Minibinder substitutions against a Microbacteriaceae thioredoxin family protein

The binder covered a largely hydrophobic surface on a thioredoxin family protein from Microbacteriaceae, formed mainly by the target's C-terminal helix, the end of an earlier helix and the adjoining loops. All structures and binding effects described here were inferred by computation, and none was measured.

Target sequence: MKLLFFASSFCEPCIQTRAVLDQASTLVPALTIAELDAVSHEAEAERAGIRSTPTVIVLDQDDAEVFRAEGVPTLNQVLVALAKAV

Starting binder, 64 residues: NKKEELFVEIMLKLVEKNAKEGDKEALEVLEKIVEDVLKEDDISDEFRRKLKSILRMIKKAKSQ

This is the structural model for those sequences.
Amino acid sequence: MKLLFFASSFCEPCIQTRAVLDQASTLVPALTIAELDAVSHEAEAERAGIRSTPTVIVLDQDDAEVFRAEGVPTLNQVLVALAKAV
Amino acid sequence: NKKEELFVEIMLKLVEKNAKEGDKEALEVLEKIVEDVLKEDDISDEFRRKLKSILRMIKKAKSQ
């Protein structure tokens, strides 16, 4: 299962989000996280419809989006999304 | 199968975390998710048994 994390520089909520995602990765070793700087990866951010950072997107095995959070997600939200994405 | 095993693993970690924190609203959400998966016709007998065990754990945690 895959998670896209769009972040930017000088973004305090992105630091908090990274901490949540690190916890999720520890609990779910099968999780693959791609952290993308929204400025450096502008094309990817546009294709994903990113309006702000942080934005977290969970994809299922068919690369269909099953969860999106704008802002800092909770660990519960991330883990529930991962369970649904299996 | 590997997908069923991963689902059980994630759900057990969610139930354990939320039971420890006393988050009954989160436990209700988890209960609904497990109940919905149990309605599926094509899940293995082993998976069904594990899901029912998880459901019992959730119900116990909600009553504490």

The binder's first helix supplied most of the starting interface. Its Leu6, Phe7, Ile10 and Leu14 lay against mostly nonpolar target side chains. Binder Lys13 hydrogen-bonded to the backbone of target Leu27, and binder Lys17 and Asn18 to target Asn76. From the second helix, binder Ile33 reached target Val80 and Lys84. Each round applied a substitution to the best binder so far, called the reference.

Round 1. The substitution p.Leu14Trp enlarged a first-helix residue that rested on target Asn76, Leu79 and Val80. Against the reference, the variant lost heavily on predicted affinity and was dropped. The binder adopted a different pose, with the tryptophan against target Leu75 and Asn76. The rigid indole probably could not fit the space that leucine had occupied.

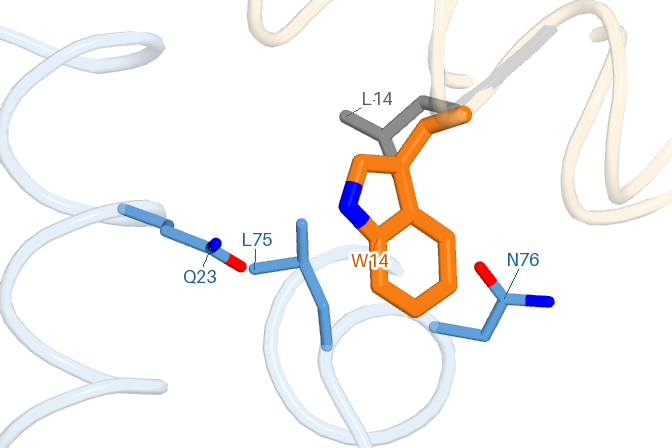
Binder p.Leu14Trp near target Gln23, Leu75 and Asn76, with the old side chain in gray, the new one in orange and target residues in blue. Throughout, dashed lines are the polar contacts of just the one model drawn; some don't hold up in repeat predictions, and the text doesn't count them.

Round 2. In p.Ile10Met, a flexible side chain replaced the first-helix isoleucine seated among target Val28, Leu82 and Ala83. Introducing it was predicted to lower binding sharply, and the reference stayed. The variant could not be placed reliably on the target. Methionine is also hydrophobic, so the site may have depended on isoleucine's branched shape.

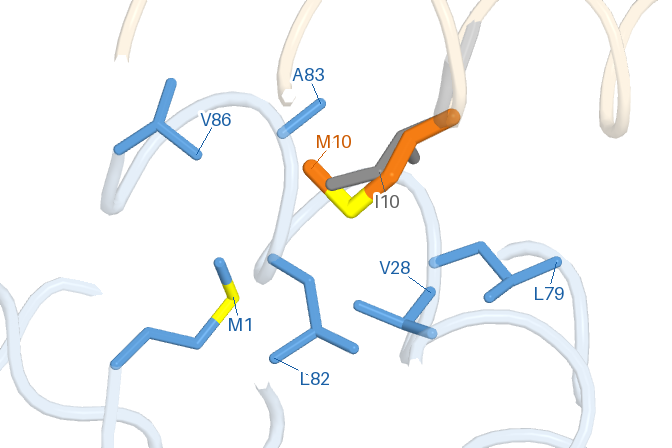
Binder p.Ile10Met, overlaid on the reference pose near target Val28, Leu82 and Ala83.

Round 3. With p.Ile10Val, the same residue facing target Val28, Leu82 and Ala83 kept its branch but became one carbon shorter. Computed affinity went down steeply, and isoleucine was retained. No dependable binding arrangement emerged. Branching alone was apparently insufficient without the reach to fill the site.

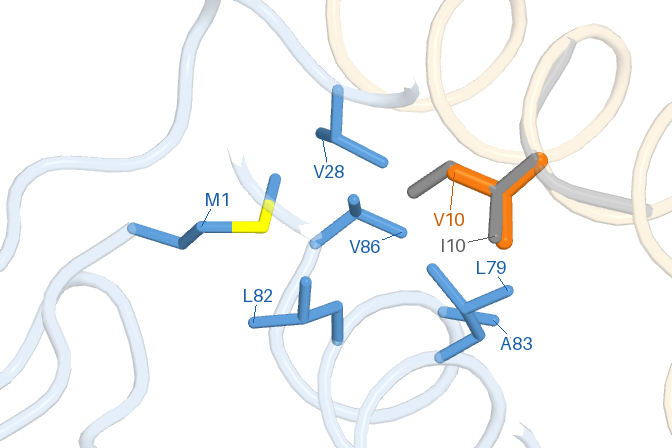
Binder p.Ile10Val, overlaid on the reference pose near target Val28, Leu82 and Ala83.

Round 4. The substitution p.Lys3Leu removed a charge at the start of the first helix, where lysine grazed target Gln61 and Val86. The variant was predicted to be strongly affinity-lowering and was set aside. Its position on the target was uncertain. The faint original contacts did not explain so large an effect, although this edge may have suited a charged side chain.

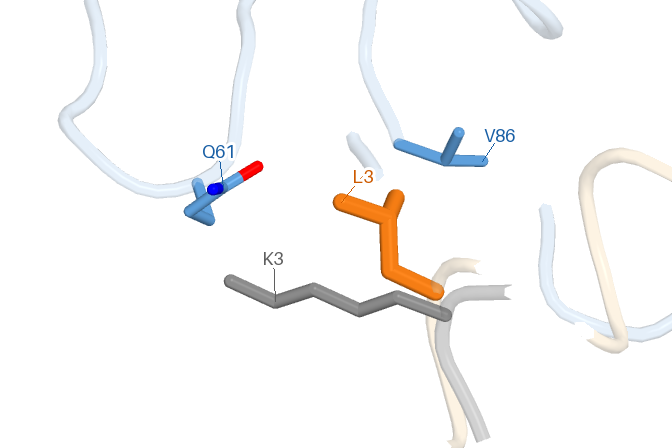
Binder p.Lys3Leu, overlaid on the reference pose near target Gln61 and Val86.

Round 5. In p.Lys17His, a ring replaced the first-helix lysine that lay along target Leu75 and hydrogen-bonded to Asn76. The variant lost to the reference by a wide margin on modelled affinity and was discarded. Histidine only brushed target Asn76. Its polar ring was perhaps a poor substitute for the aliphatic stem of lysine beside the target's leucines.

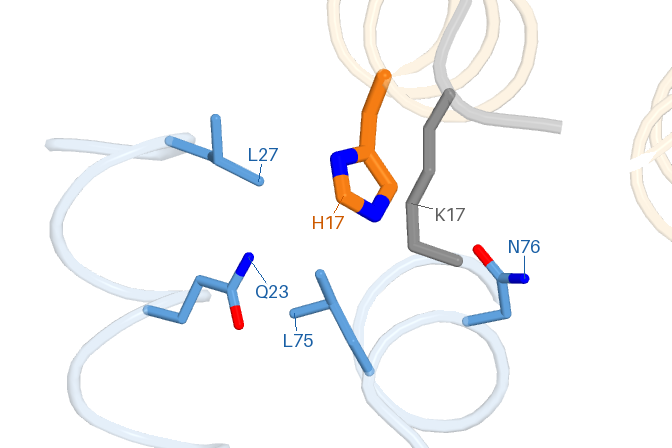
Binder p.Lys17His with target Gln23, Leu27, Leu75 and Asn76.

Round 6. The substitution p.Asn18Ser shortened the other first-helix residue hydrogen-bonded to target Asn76. It was expected to lower binding greatly, so asparagine stayed. The modelled complex was too uncertain to yield contacts. Serine can also form hydrogen bonds, but its hydroxyl may have fallen short of the partner that the amide reached.

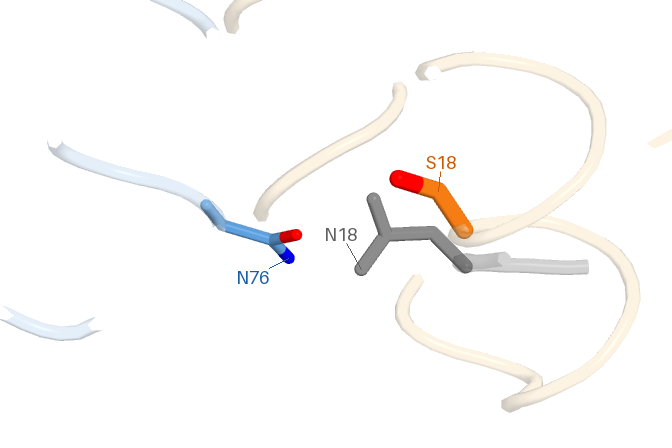
Binder p.Asn18Ser with target Asn76.

Round 7. With p.Leu30Tyr, an aromatic ring replaced a second-helix leucine that lightly touched target Val80. Predicted affinity went far down, leaving the reference unchanged. Tyrosine actually made fuller contact with target Val80, so the contacts did not account for the loss. Its bulk might have strained the packing of the binder's own helices.

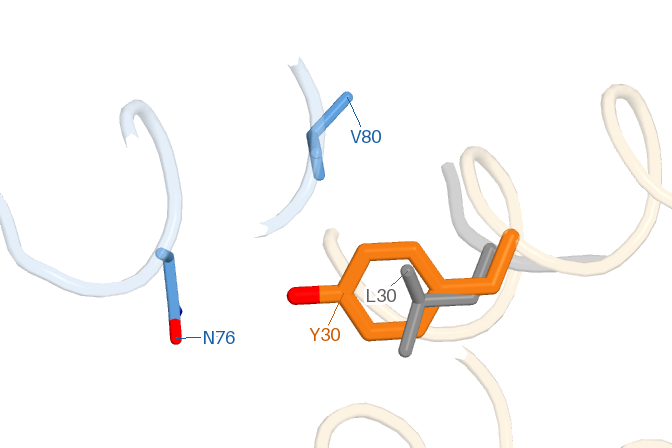
Binder p.Leu30Tyr with target Asn76 and Val80.

Round 8. The substitution p.Ile10Arg put a long, charged side chain where isoleucine met target Val28, Leu82 and Ala83. It was classed by prediction as severely affinity-lowering and was not kept. No trustworthy pose was found. Arginine probably mismatched the site in shape, and burying its charge would have meant shedding water without a compensating partner.

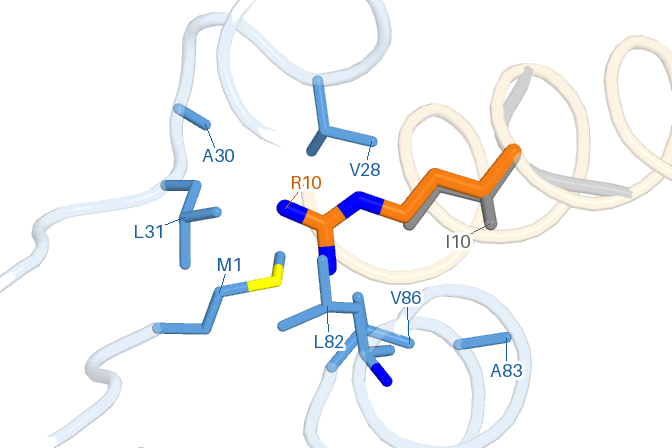
Binder p.Ile10Arg, overlaid on the reference pose near target Val28, Leu31, Leu82 and Ala83.

Round 9. In p.Leu14Met, an unbranched chain of similar size replaced the leucine on target Asn76, Leu79 and Val80. Against the reference, the variant lost badly on computed affinity and was dropped. Its placement remained unresolved. Together with the tryptophan result, this suggested that leucine's compact, forked shape mattered beyond its hydrophobicity.

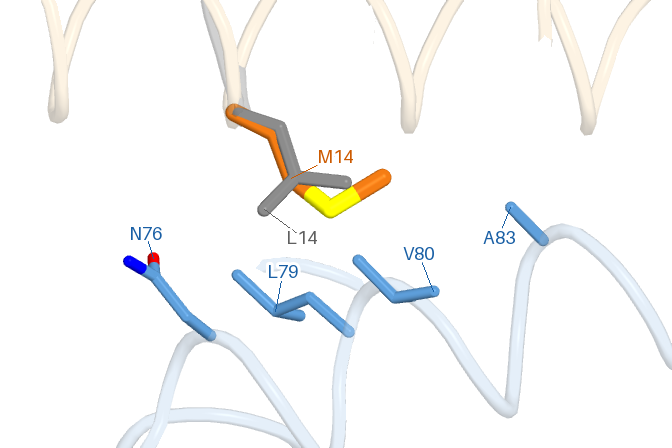
Binder p.Leu14Met, overlaid on the reference pose near target Asn76, Leu79, Val80 and Ala83.

Round 10. The substitution p.Glu40Arg reversed the charge of a binder loop residue that had no consistent contact with the target. Introducing it was predicted to raise binding, and the variant became the reference. Arginine also stayed clear of the target, while binder Ile10 gained contact with target Leu79. Any benefit was presumably indirect, perhaps from easing repulsion in an acidic stretch of the binder or from a better overall charge match with the acidic target.

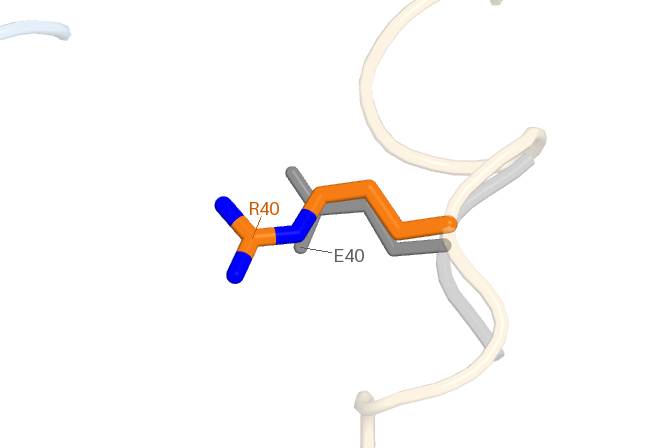
Binder p.Glu40Arg, with no target residue near enough to be drawn.

Round 11. With Arg40 carried forward, p.Ala26Met lengthened a second-helix residue that scarcely reached target Asn76. Modelled affinity went up, and this variant became the reference. Methionine settled against target Asn76, while contacts lapsed between binder Phe7 and target Val86, binder Ile10 and target Leu79, and binder Leu14 and target Asn76. The longer side chain probably filled space that alanine had left open, outweighing those losses.

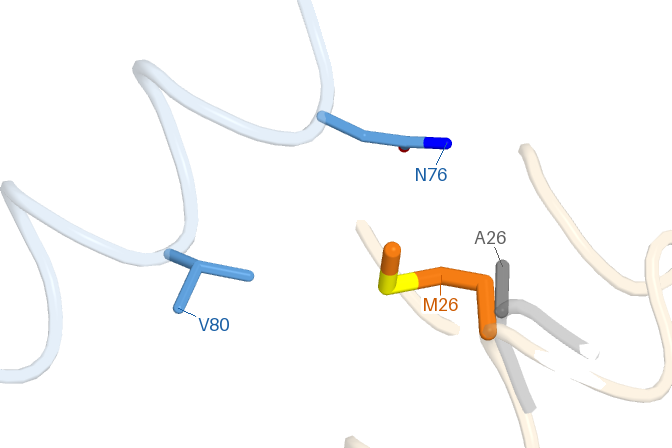
Binder p.Ala26Met with target Asn76 and Val80.

Round 12. The substitution p.Met26Ser exchanged that methionine, resting on target Asn76, for a small polar residue. The variant was predicted to be affinity-lowering, so methionine stayed. Serine hydrogen-bonded to target Asn76, and binder Leu14 regained its contact there. As with alanine, a short side chain seemed to offer less than methionine's packing, even with a hydrogen bond added.

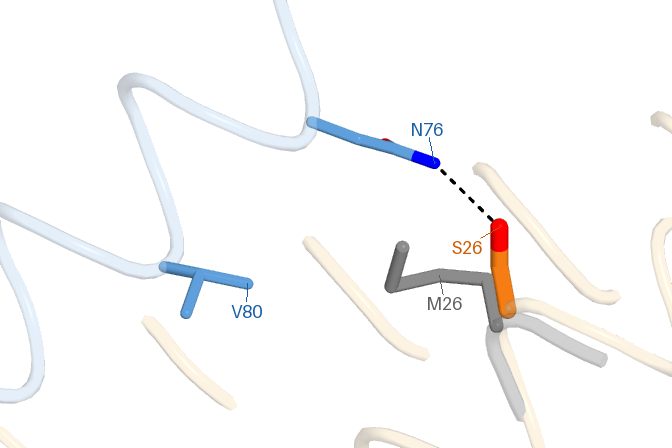
Binder p.Met26Ser with target Asn76 and Val80.

Round 13. In p.Lys3Arg, another positive residue replaced the lysine, which by then lay against target Gln61 and Val86. The variant roughly tied with the reference on predicted affinity and was not adopted. Arginine kept those contacts, and binder Phe7 again met target Val86. Given the leucine result, a long, positively charged side chain appeared to suit this position.

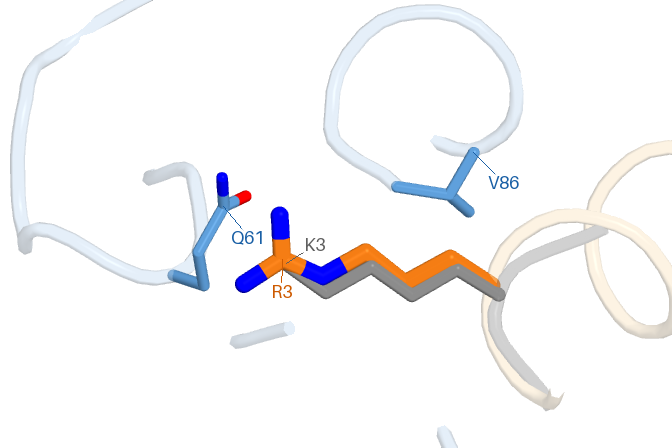
Binder p.Lys3Arg with target Gln61 and Val86.

Round 14. The substitution p.Ile10Ala left only a methyl group where the reference's isoleucine touched target Met1, Val28, Leu82 and Ala83. It was computed to lower binding drastically and was rejected. The binder moved to another pose, with alanine against target Leu27. As the valine variant had suggested, a smaller residue probably left this site too empty to anchor the helix.

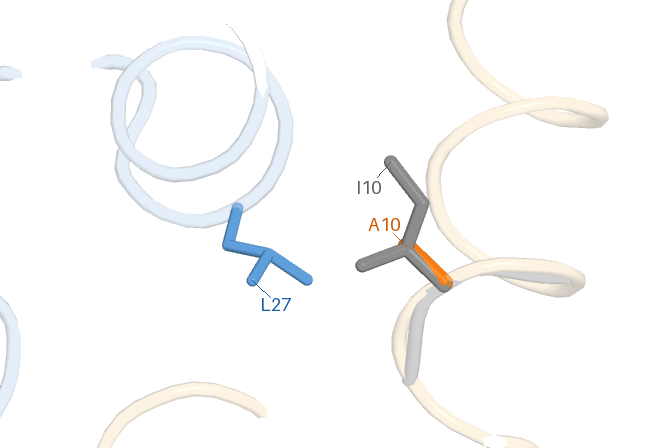
Binder p.Ile10Ala near target Leu27, with the reference overlaid on the variant's pose.

Round 15. With p.Lys17Ile, a hydrophobic residue replaced the lysine that contacted target Leu75 and hydrogen-bonded to Asn76. Predicted affinity held about steady, and the reference kept lysine. Isoleucine skimmed target Leu27, Leu75 and Leu79. Binder Ile10 gained contact with target Leu79 and binder Leu14 with target Asn76, while binder Lys13 lost its hydrogen bond to the target Leu27 backbone. Extra packing may have offset the lost hydrogen bonds. Aliphatic character thus seemed more important here than charge, although histidine had been tested on an earlier reference.

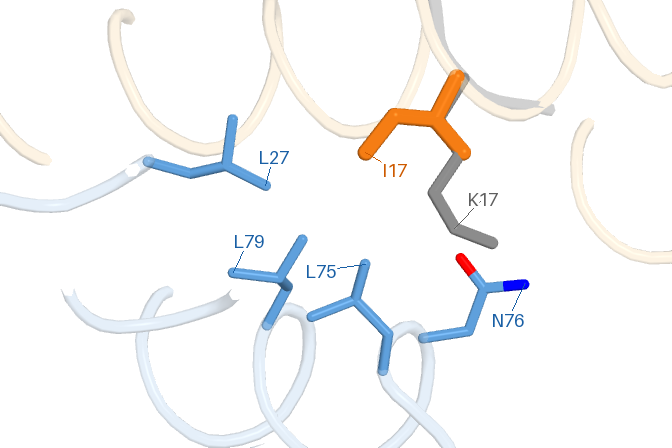
Binder p.Lys17Ile with target Leu27, Leu75, Asn76 and Leu79.

Round 16. The substitution p.Met11Leu changed a first-helix residue in marginal contact with target Ala83. The variant was predicted to be roughly affinity-preserving, and the reference stood. Leucine made no lasting contact with the target. This position likely contributed little to the interface, so a similar hydrophobic residue served about equally well.

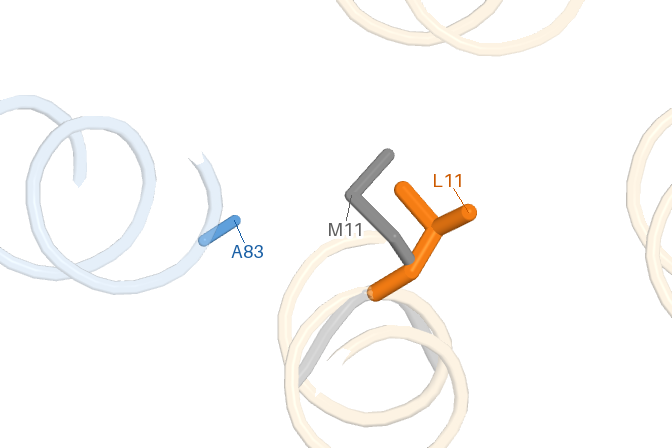
Binder p.Met11Leu with target Ala83.

The best design overall was the reference from round 11, p.Ala26Met + p.Glu40Arg. It was predicted to bind far better than the starting design, and its interface was modelled with confidence.

Final binder sequence: NKKEELFVEIMLKLVEKNAKEGDKEMLEVLEKIVEDVLKRDDISDEFRRKLKSILRMIKKAKSQ

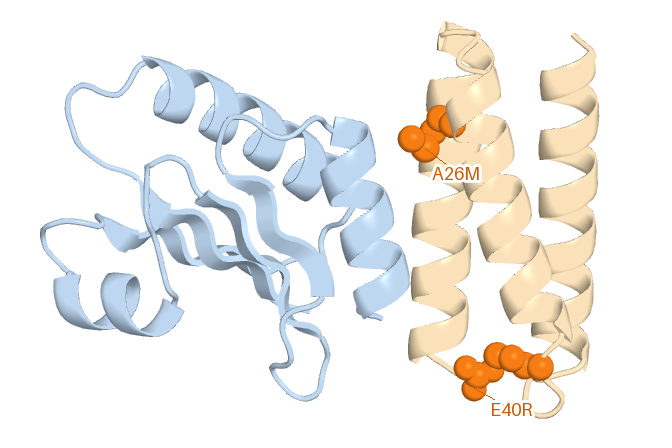
The whole final complex, with the target in pale blue, the binder in pale orange and the side chains of p.Ala26Met + p.Glu40Arg as orange spheres.

The predictions favored a closely fitted hydrophobic face on the binder's first helix. At its center, binder Ile10 met target Met1, Val28, Leu82 and Ala83, and binder Leu14 met target Leu79 and Val80. Neither tolerated any replacement tried, even a conservative one. Binder Leu6, Phe7, Lys13 and Ile33 also contacted the target but were never varied, so their requirements remained unknown.

Around that center, the predictions favored binder Asn18 for hydrogen bonding to target Asn76 and binder Met26 for packing against it. They accepted lysine or arginine at binder position 3, lysine or isoleucine at 17, and methionine or leucine at 11, and they preferred arginine to glutamate at loop position 40. The choices to avoid were a changed size, shape or charge at 10, tryptophan or methionine at 14, leucine at 3, histidine at 17, short side chains at 18 or 26, and tyrosine at 30.